Reshaping an antibody against a BolA family protein

The starting design was an antibody Fv, modelled with its loops around a helical face of a bacterial BolA family transcriptional regulator.

Target: MTMQQVEVEAWVESALAGSSCTAEDLTGTSDHWRLRVSWNGFVGMSLLQQHRRVMDIMRPRMEGGGDGAVHAVEIHTKTEE

Starting design: VH: QVQLQESGPGLVEPSGTLSLTCAVSGGSVSSNYFWTWVRQTPGTGLEWIGEIDYNGITAYNPSLKSRVTISVDKSKNQFSLKLSSVIAADTAAYYCARGGEYFTALGYWGQGTLVTVSS VL: DIQMTQSPSSLSASVGDRVSITCRASQNIEEYLNWYQQKPGKAPKLLINAAGTRASGVPSRVSGSGSGTDFTLTISSLQSEDFATYYCQQSWLDPFTFGQGTKVEIK

A model of the two together, with the target as the first chain:
């Protein structure tokens, strides 16, 4: 099973109210995604905390405890400022 | 199944540098996990030292931040801990672990290695 | 830092007993509470993540509950292999912090 680009973006955006997520398919196989997440809720978090939060959102859709729709991610985060 | 193994000197002189390596097998340090160091003493219990992710982004316990460096060697599939300017209170069992299980748990741990700071 | 306080510090119990260990966080950590078991000379082992989710291979007699600031680990029928020290740990904010431990001894 895999996810579509818009499905990945919605998965992240629905978990982080007010965020925006842009997903880029790195391999053309719909299972390796670069995620660019902009969210005002990251204010006050270290960069690693921000990445942990996004990773935790993705974990249920990944291998190793999730449904395996996503194989790997590359996470980039920023605040909306 | 992922396995972790610490290695390094068990004795360090005061003001020296504690240096440990964690070898990862059955998985890759480049995977979407967080590579973690924790230490344990009878007096302070378990203490999270810090961690590094697949991109090399680190977070350190503020109590140790000025003295700690965690790094990854992708070619050897290892990550490491350096703690500078050690004192007697740094004597502990040191564990490496893989973090980032669901709700950021530490799912796999090495066996631990005792490091003694003694003159 | 988020302080994690376990209770009791130690307990003695017999095989077959029901035991409970509590863990309190100094602030709301939602369900970012993990439980570990540690036996002498061994590394900690993950038992429970997300307050109540058993890790793979953990028997059903071991359960976790709670959210927010108050959490409980329960062993419904203590077995000889459950002799160990148990730690809670929050993974909500840096630095991750652990409770001081609860030692479970056989009577």

Numbering is sequential along each chain; antibody residues are marked VH or VL, and unmarked ones are the target's. VH F34, I57 and A59 gathered around L48, while VH E51 and VL D94 formed salt bridges with R52. VL Y32 hydrogen-bonded to D56, VL W92 lay against R53, and the first and third VH loops met R59.

The structures and binding effects described here are computed predictions, and none was measured. Each mutant was built from and compared with the incumbent, the best design up to that point.

With VH Y33N, D53Y and T104S, predicted affinity decreased. VH N33 hydrogen-bonded to R59 where tyrosine had packed, VH Y53 reached H51 and M55 instead of L48, and VH S104 traded packing on R52 for a backbone hydrogen bond to D56. The new contacts may not have repaid the lost packing, and the starting design stayed.

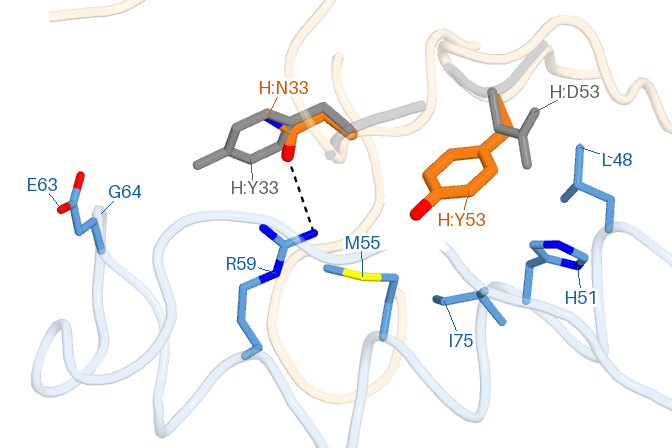
VH D53Y and Y33N near L48, H51, M55 and R59, with old side chains gray, new ones orange and target residues blue. Only one of the repeated predictions is pictured each time, with dashes for its possible hydrogen bonds; the description keeps to bonds found in a majority of the models.

After VH F103Q, the modelled interface was more stable. This position in the third VH loop kept its backbone hydrogen bond to D56, and the glutamine also packed against that residue. A flexible polar side chain plausibly suited the acidic neighbor better than a phenyl ring did. This mutant became the incumbent.

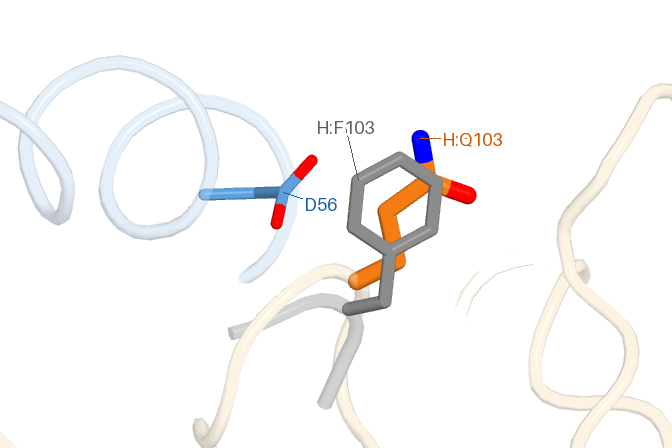
VH F103Q beside target D56.

Once VH Y33H, VH A59P and VL D94Y were in the sequence, expected affinity was far lower. No reliable binding pose emerged. The original residues had touched R59, L48 and R52, respectively, and tyrosine could not replace the charge of VL D94 in its salt bridge. That is a possible cause, though any of the three could have contributed.

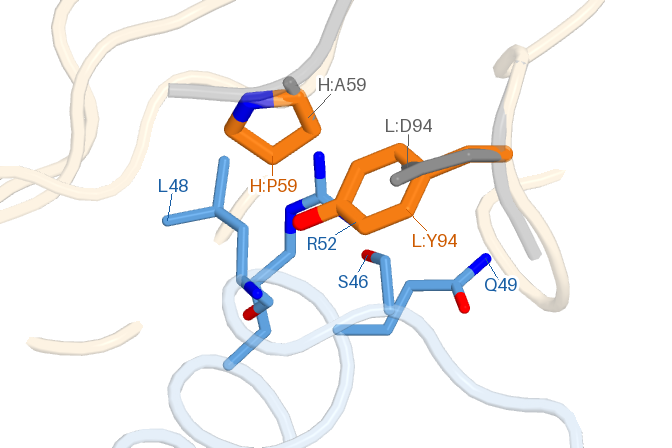
VL D94Y and VH A59P, laid onto the incumbent's pose, near S46, L48, Q49 and R52.

The predicted outcome of VH Y102W with VL Y32N and F96Y was a large loss. The complex had no dependable placement. Larger side chains replaced those against P60 and R52, while a shorter one replaced the tyrosine bonded to D56, so crowding and lost reach were both conceivable.

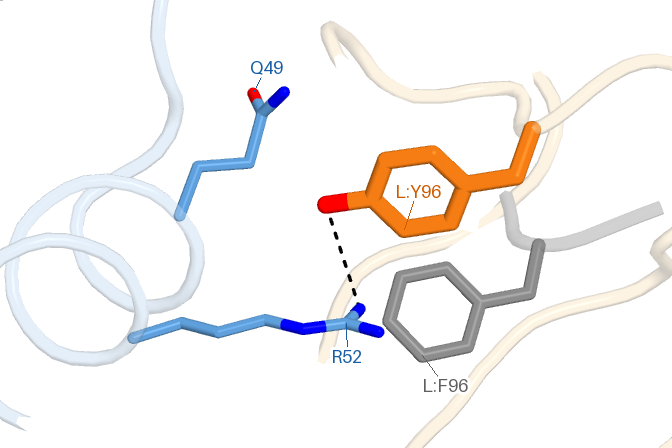
VL F96Y near target Q49 and R52.

For predicted binding, VL F96L was roughly neutral. The phenylalanine in the third VL loop had packed on R52, whereas leucine only grazed it. VH E51 gained packing on that arginine, perhaps compensating, and the incumbent was kept.

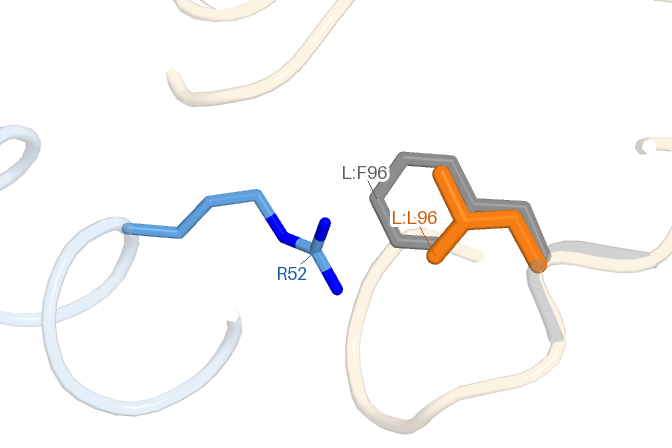
VL F96L beside target R52.

With VH Y54G, VH A59V and VL Y32I, computed affinity fell sharply. The pose became uncertain. Glycine removed a ring that had rested on M55, valine added bulk beside L48, and isoleucine lacked a hydroxyl for D56. Their individual effects could not be separated.

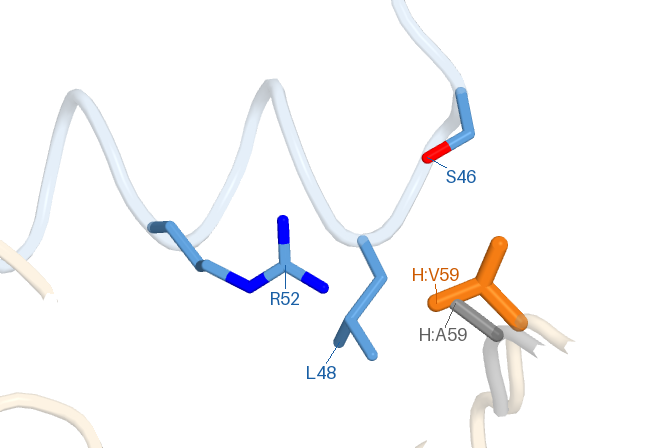
VH A59V near target S46, L48 and R52.

After VH Y102F, the modelled interface was about as stable as before. The tyrosine had packed on P60, and phenylalanine also reached R59 and G65, but VH Y54 lost its packing on M55. The hydroxyl seemed dispensable, although removing it was not enough to displace the incumbent.

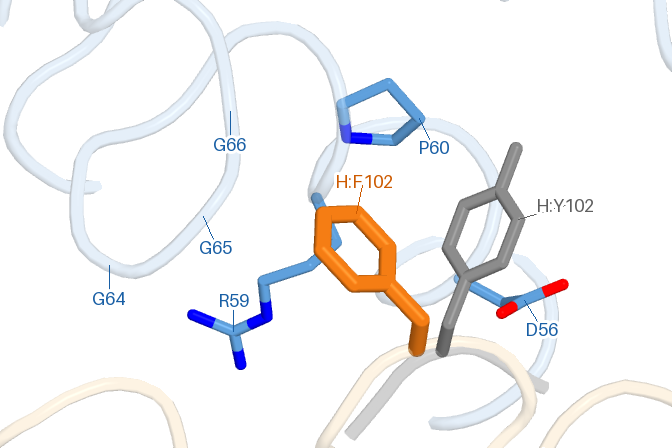
VH Y102F near target R59, P60 and G65.

Once VH T58S, Y102F and T104S were in place, predicted affinity was higher. VH F102 again spread across R59, P60 and G65, while VH position 58 remained at the fringe of L48. VH S104 kept threonine's packing on R52 and added backbone and side-chain hydrogen bonds to D56, as VH Q103 lost its backbone bond there.

The smaller serine may have let its hydroxyl reach the carboxylate. However, it was never tested alone, and it had appeared in the first, unsuccessful mutant without that side-chain bond. All three mutations were carried forward.

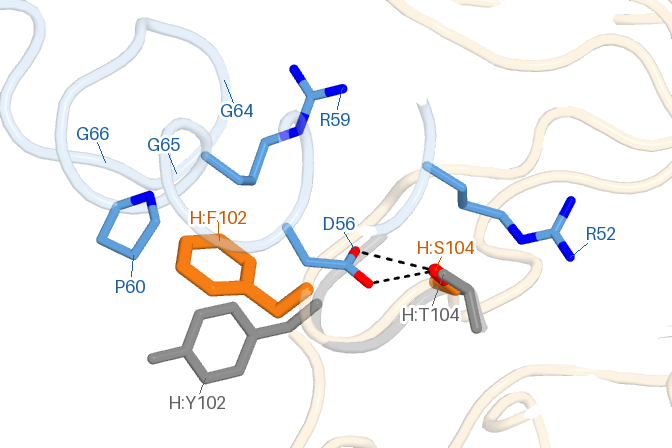
VH Y102F and T104S near target R52, D56, R59, P60 and G65.

The computed result of VH Y33R, VH I57R and VL F96V was a large loss. VH R33 still packed on R59 and gained a bond to the G64 backbone, but it put two positive charges close together. VH R57 retained contact with L47 and L48 and bonded to H51, while VL V96 scarcely reached R52. Elsewhere, VH N32 gained a bond to R59 but let go of M62 and V73, and VL Y32 lost its bond to D56. Repulsion from this arginine-rich face may have outweighed the gains.

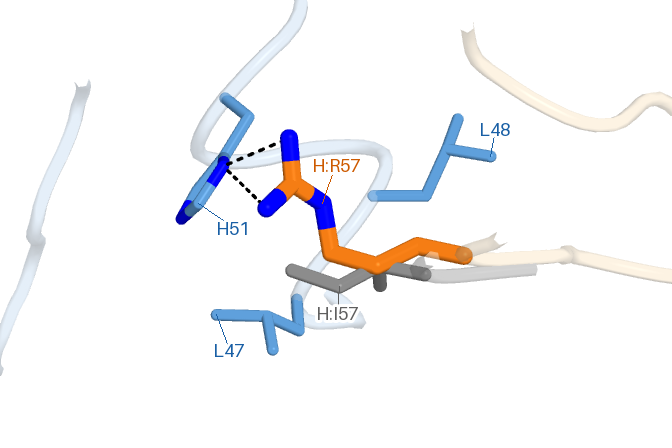
VH I57R near target L47, L48 and H51.

For expected binding, VL L93G was about neutral. Leucine had only brushed Q49 and R53, and glycine still brushed Q49. Neighboring VL W92 lost a backbone hydrogen bond to R53, apparently at little cost. The incumbent stayed.

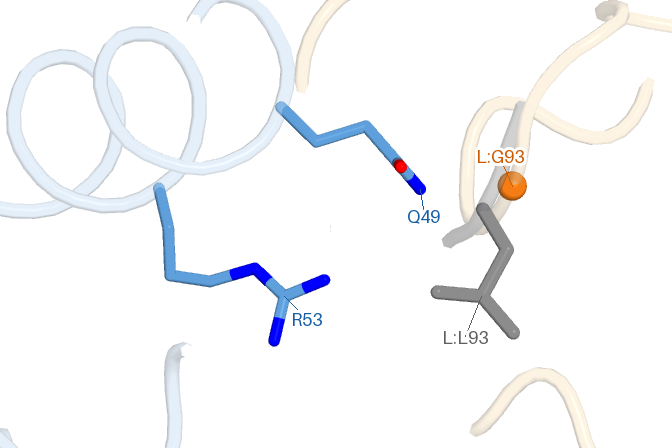
VL L93G near target Q49 and R53.

With VH G100D, VL Y32Q and VL L93Y, predicted affinity dropped steeply. No convincing pose was found. VH G100 had bonded to R59 through its backbone, and although aspartate complements arginine, there may have been no room for a side chain. The mutant also removed the ring against D56 and enlarged a residue bordering Q49 and R53.

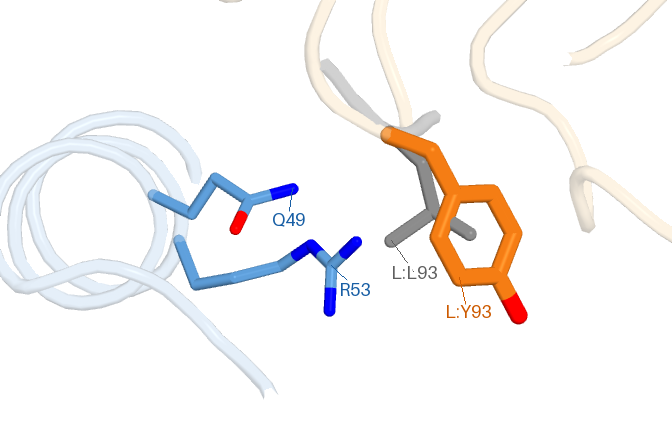
VL L93Y near target Q49 and R53.

After VH F102Y, VL Y32P and VL F96L, the modelled interface was less stable. VH Y102 kept R59 and P60 but lost G65, VL L96 hardly touched R52, and VL P32 gave up both packing and hydrogen bonding with D56. Since the swaps at VH 102 and VL 96 had mattered little alone in an earlier design, the proline was the likeliest cause.

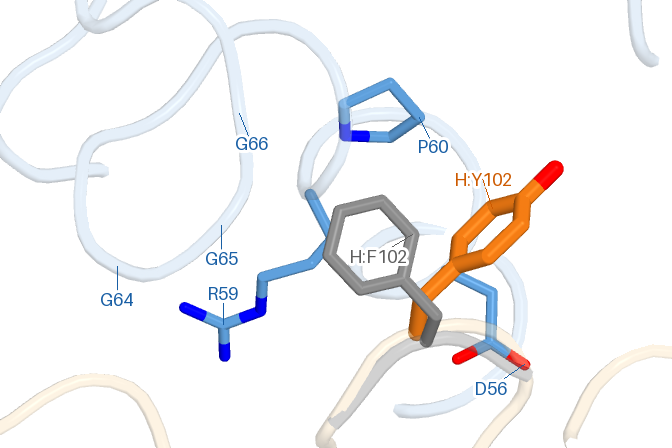
VH F102Y near target R59, P60 and G65.

Once VL F96I was in the sequence, expected affinity was essentially unchanged. Like leucine, isoleucine made only glancing contact with R52. Hydrogen bonds from VL Y32 to D56 and VL D94 to S46 also disappeared, suggesting that neither was indispensable. The mutation was not kept.

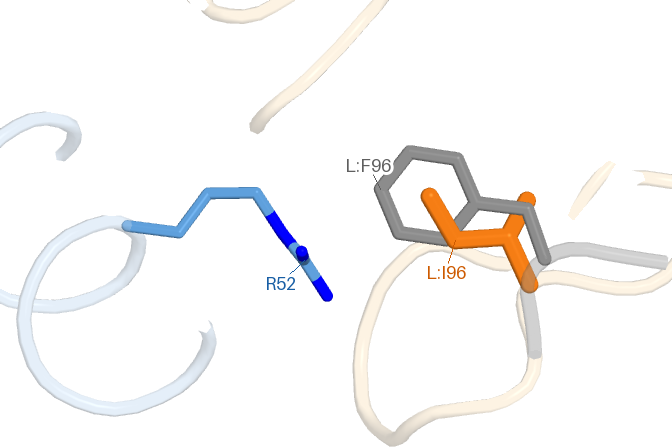
VL F96I beside target R52.

The predicted outcome of VH F34L, G100N and F102T was a large loss. The Fv could not be placed with confidence. VH F34 had spanned L48, R52 and M55, and VH F102 had covered R59, P60 and G65. Smaller replacements may have left gaps, while asparagine added a side chain where glycine's backbone had met R59.

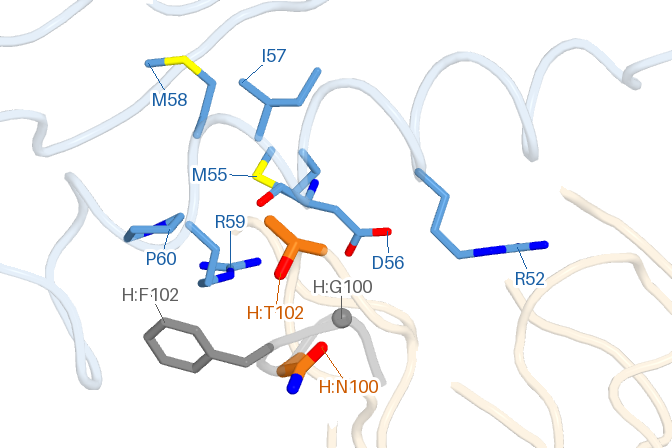
VH F102T and G100N, laid onto the incumbent's pose, near target D56, R59 and P60.

For predicted binding, VH Y54H with VL L33P and F96L was beneficial. VH Y54 had skimmed M55, V73 and I75, whereas histidine made no lasting contact, and VL position 33 made none before or after. VL L96 again loosened its contact with R52 as VH E51 packed there, and VL D94 lost its bond to S46. These contacts did not explain the gain, but the mutant became the incumbent.

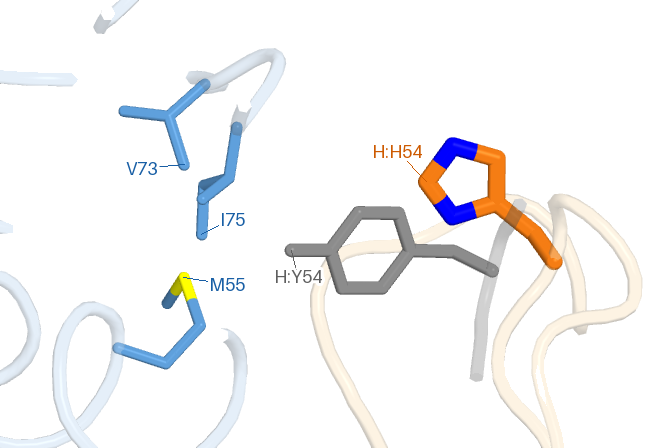
VH Y54H near target M55, V73 and I75.

That mutant was the best design overall, with a confidently modelled interface and far better predicted binding than the start. It carried VH Y54H, T58S, Y102F, F103Q and T104S, together with VL L33P and F96L.

Final design: VH: QVQLQESGPGLVEPSGTLSLTCAVSGGSVSSNYFWTWVRQTPGTGLEWIGEIDHNGISAYNPSLKSRVTISVDKSKNQFSLKLSSVIAADTAAYYCARGGEFQSALGYWGQGTLVTVSS VL: DIQMTQSPSSLSASVGDRVSITCRASQNIEEYPNWYQQKPGKAPKLLINAAGTRASGVPSRVSGSGSGTDFTLTISSLQSEDFATYYCQQSWLDPLTFGQGTKVEIK

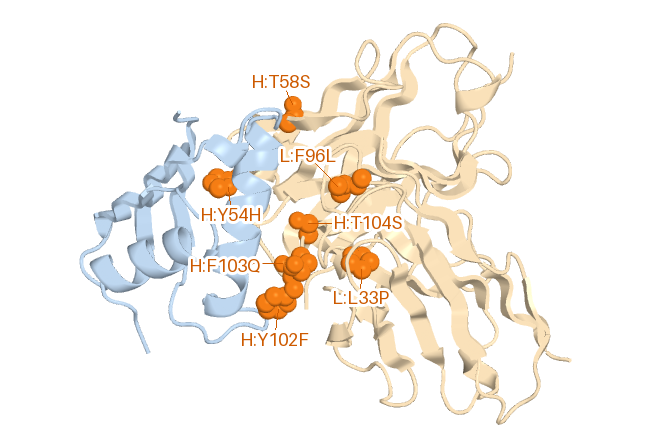
The whole final complex, with the target pale blue, the binder pale orange and side chains that differ from the start as orange spheres.

Against this target, the predictions favor hydrophobic cover for L47, L48 and M55, supplied by VH F34, I57 and A59, and acidic partners for R52 at VH E51 and VL D94. Around D56 they favor tyrosine at VL 32 and, in combination with other changes, serine at VH 104. Glutamine at VH 103 was the only mutation to help on its own, although its contacts later faded. The best design also kept VH N32 against M55, R59, M62 and V73, glycine at VH 100, and aromatic rings at VH 33, VH 102 and VL 92 over R59, P60 and R53. VL 93 tolerated glycine, and VL 96 tolerated leucine or isoleucine.

The predictions argue against adding positive charge near the target's arginines, removing the VL D94 carboxylate, putting a side chain on VH G100, or giving up the rings at VH 34 and VL 32. These cautions all come from combined mutations, so they remain inferences about the individual positions.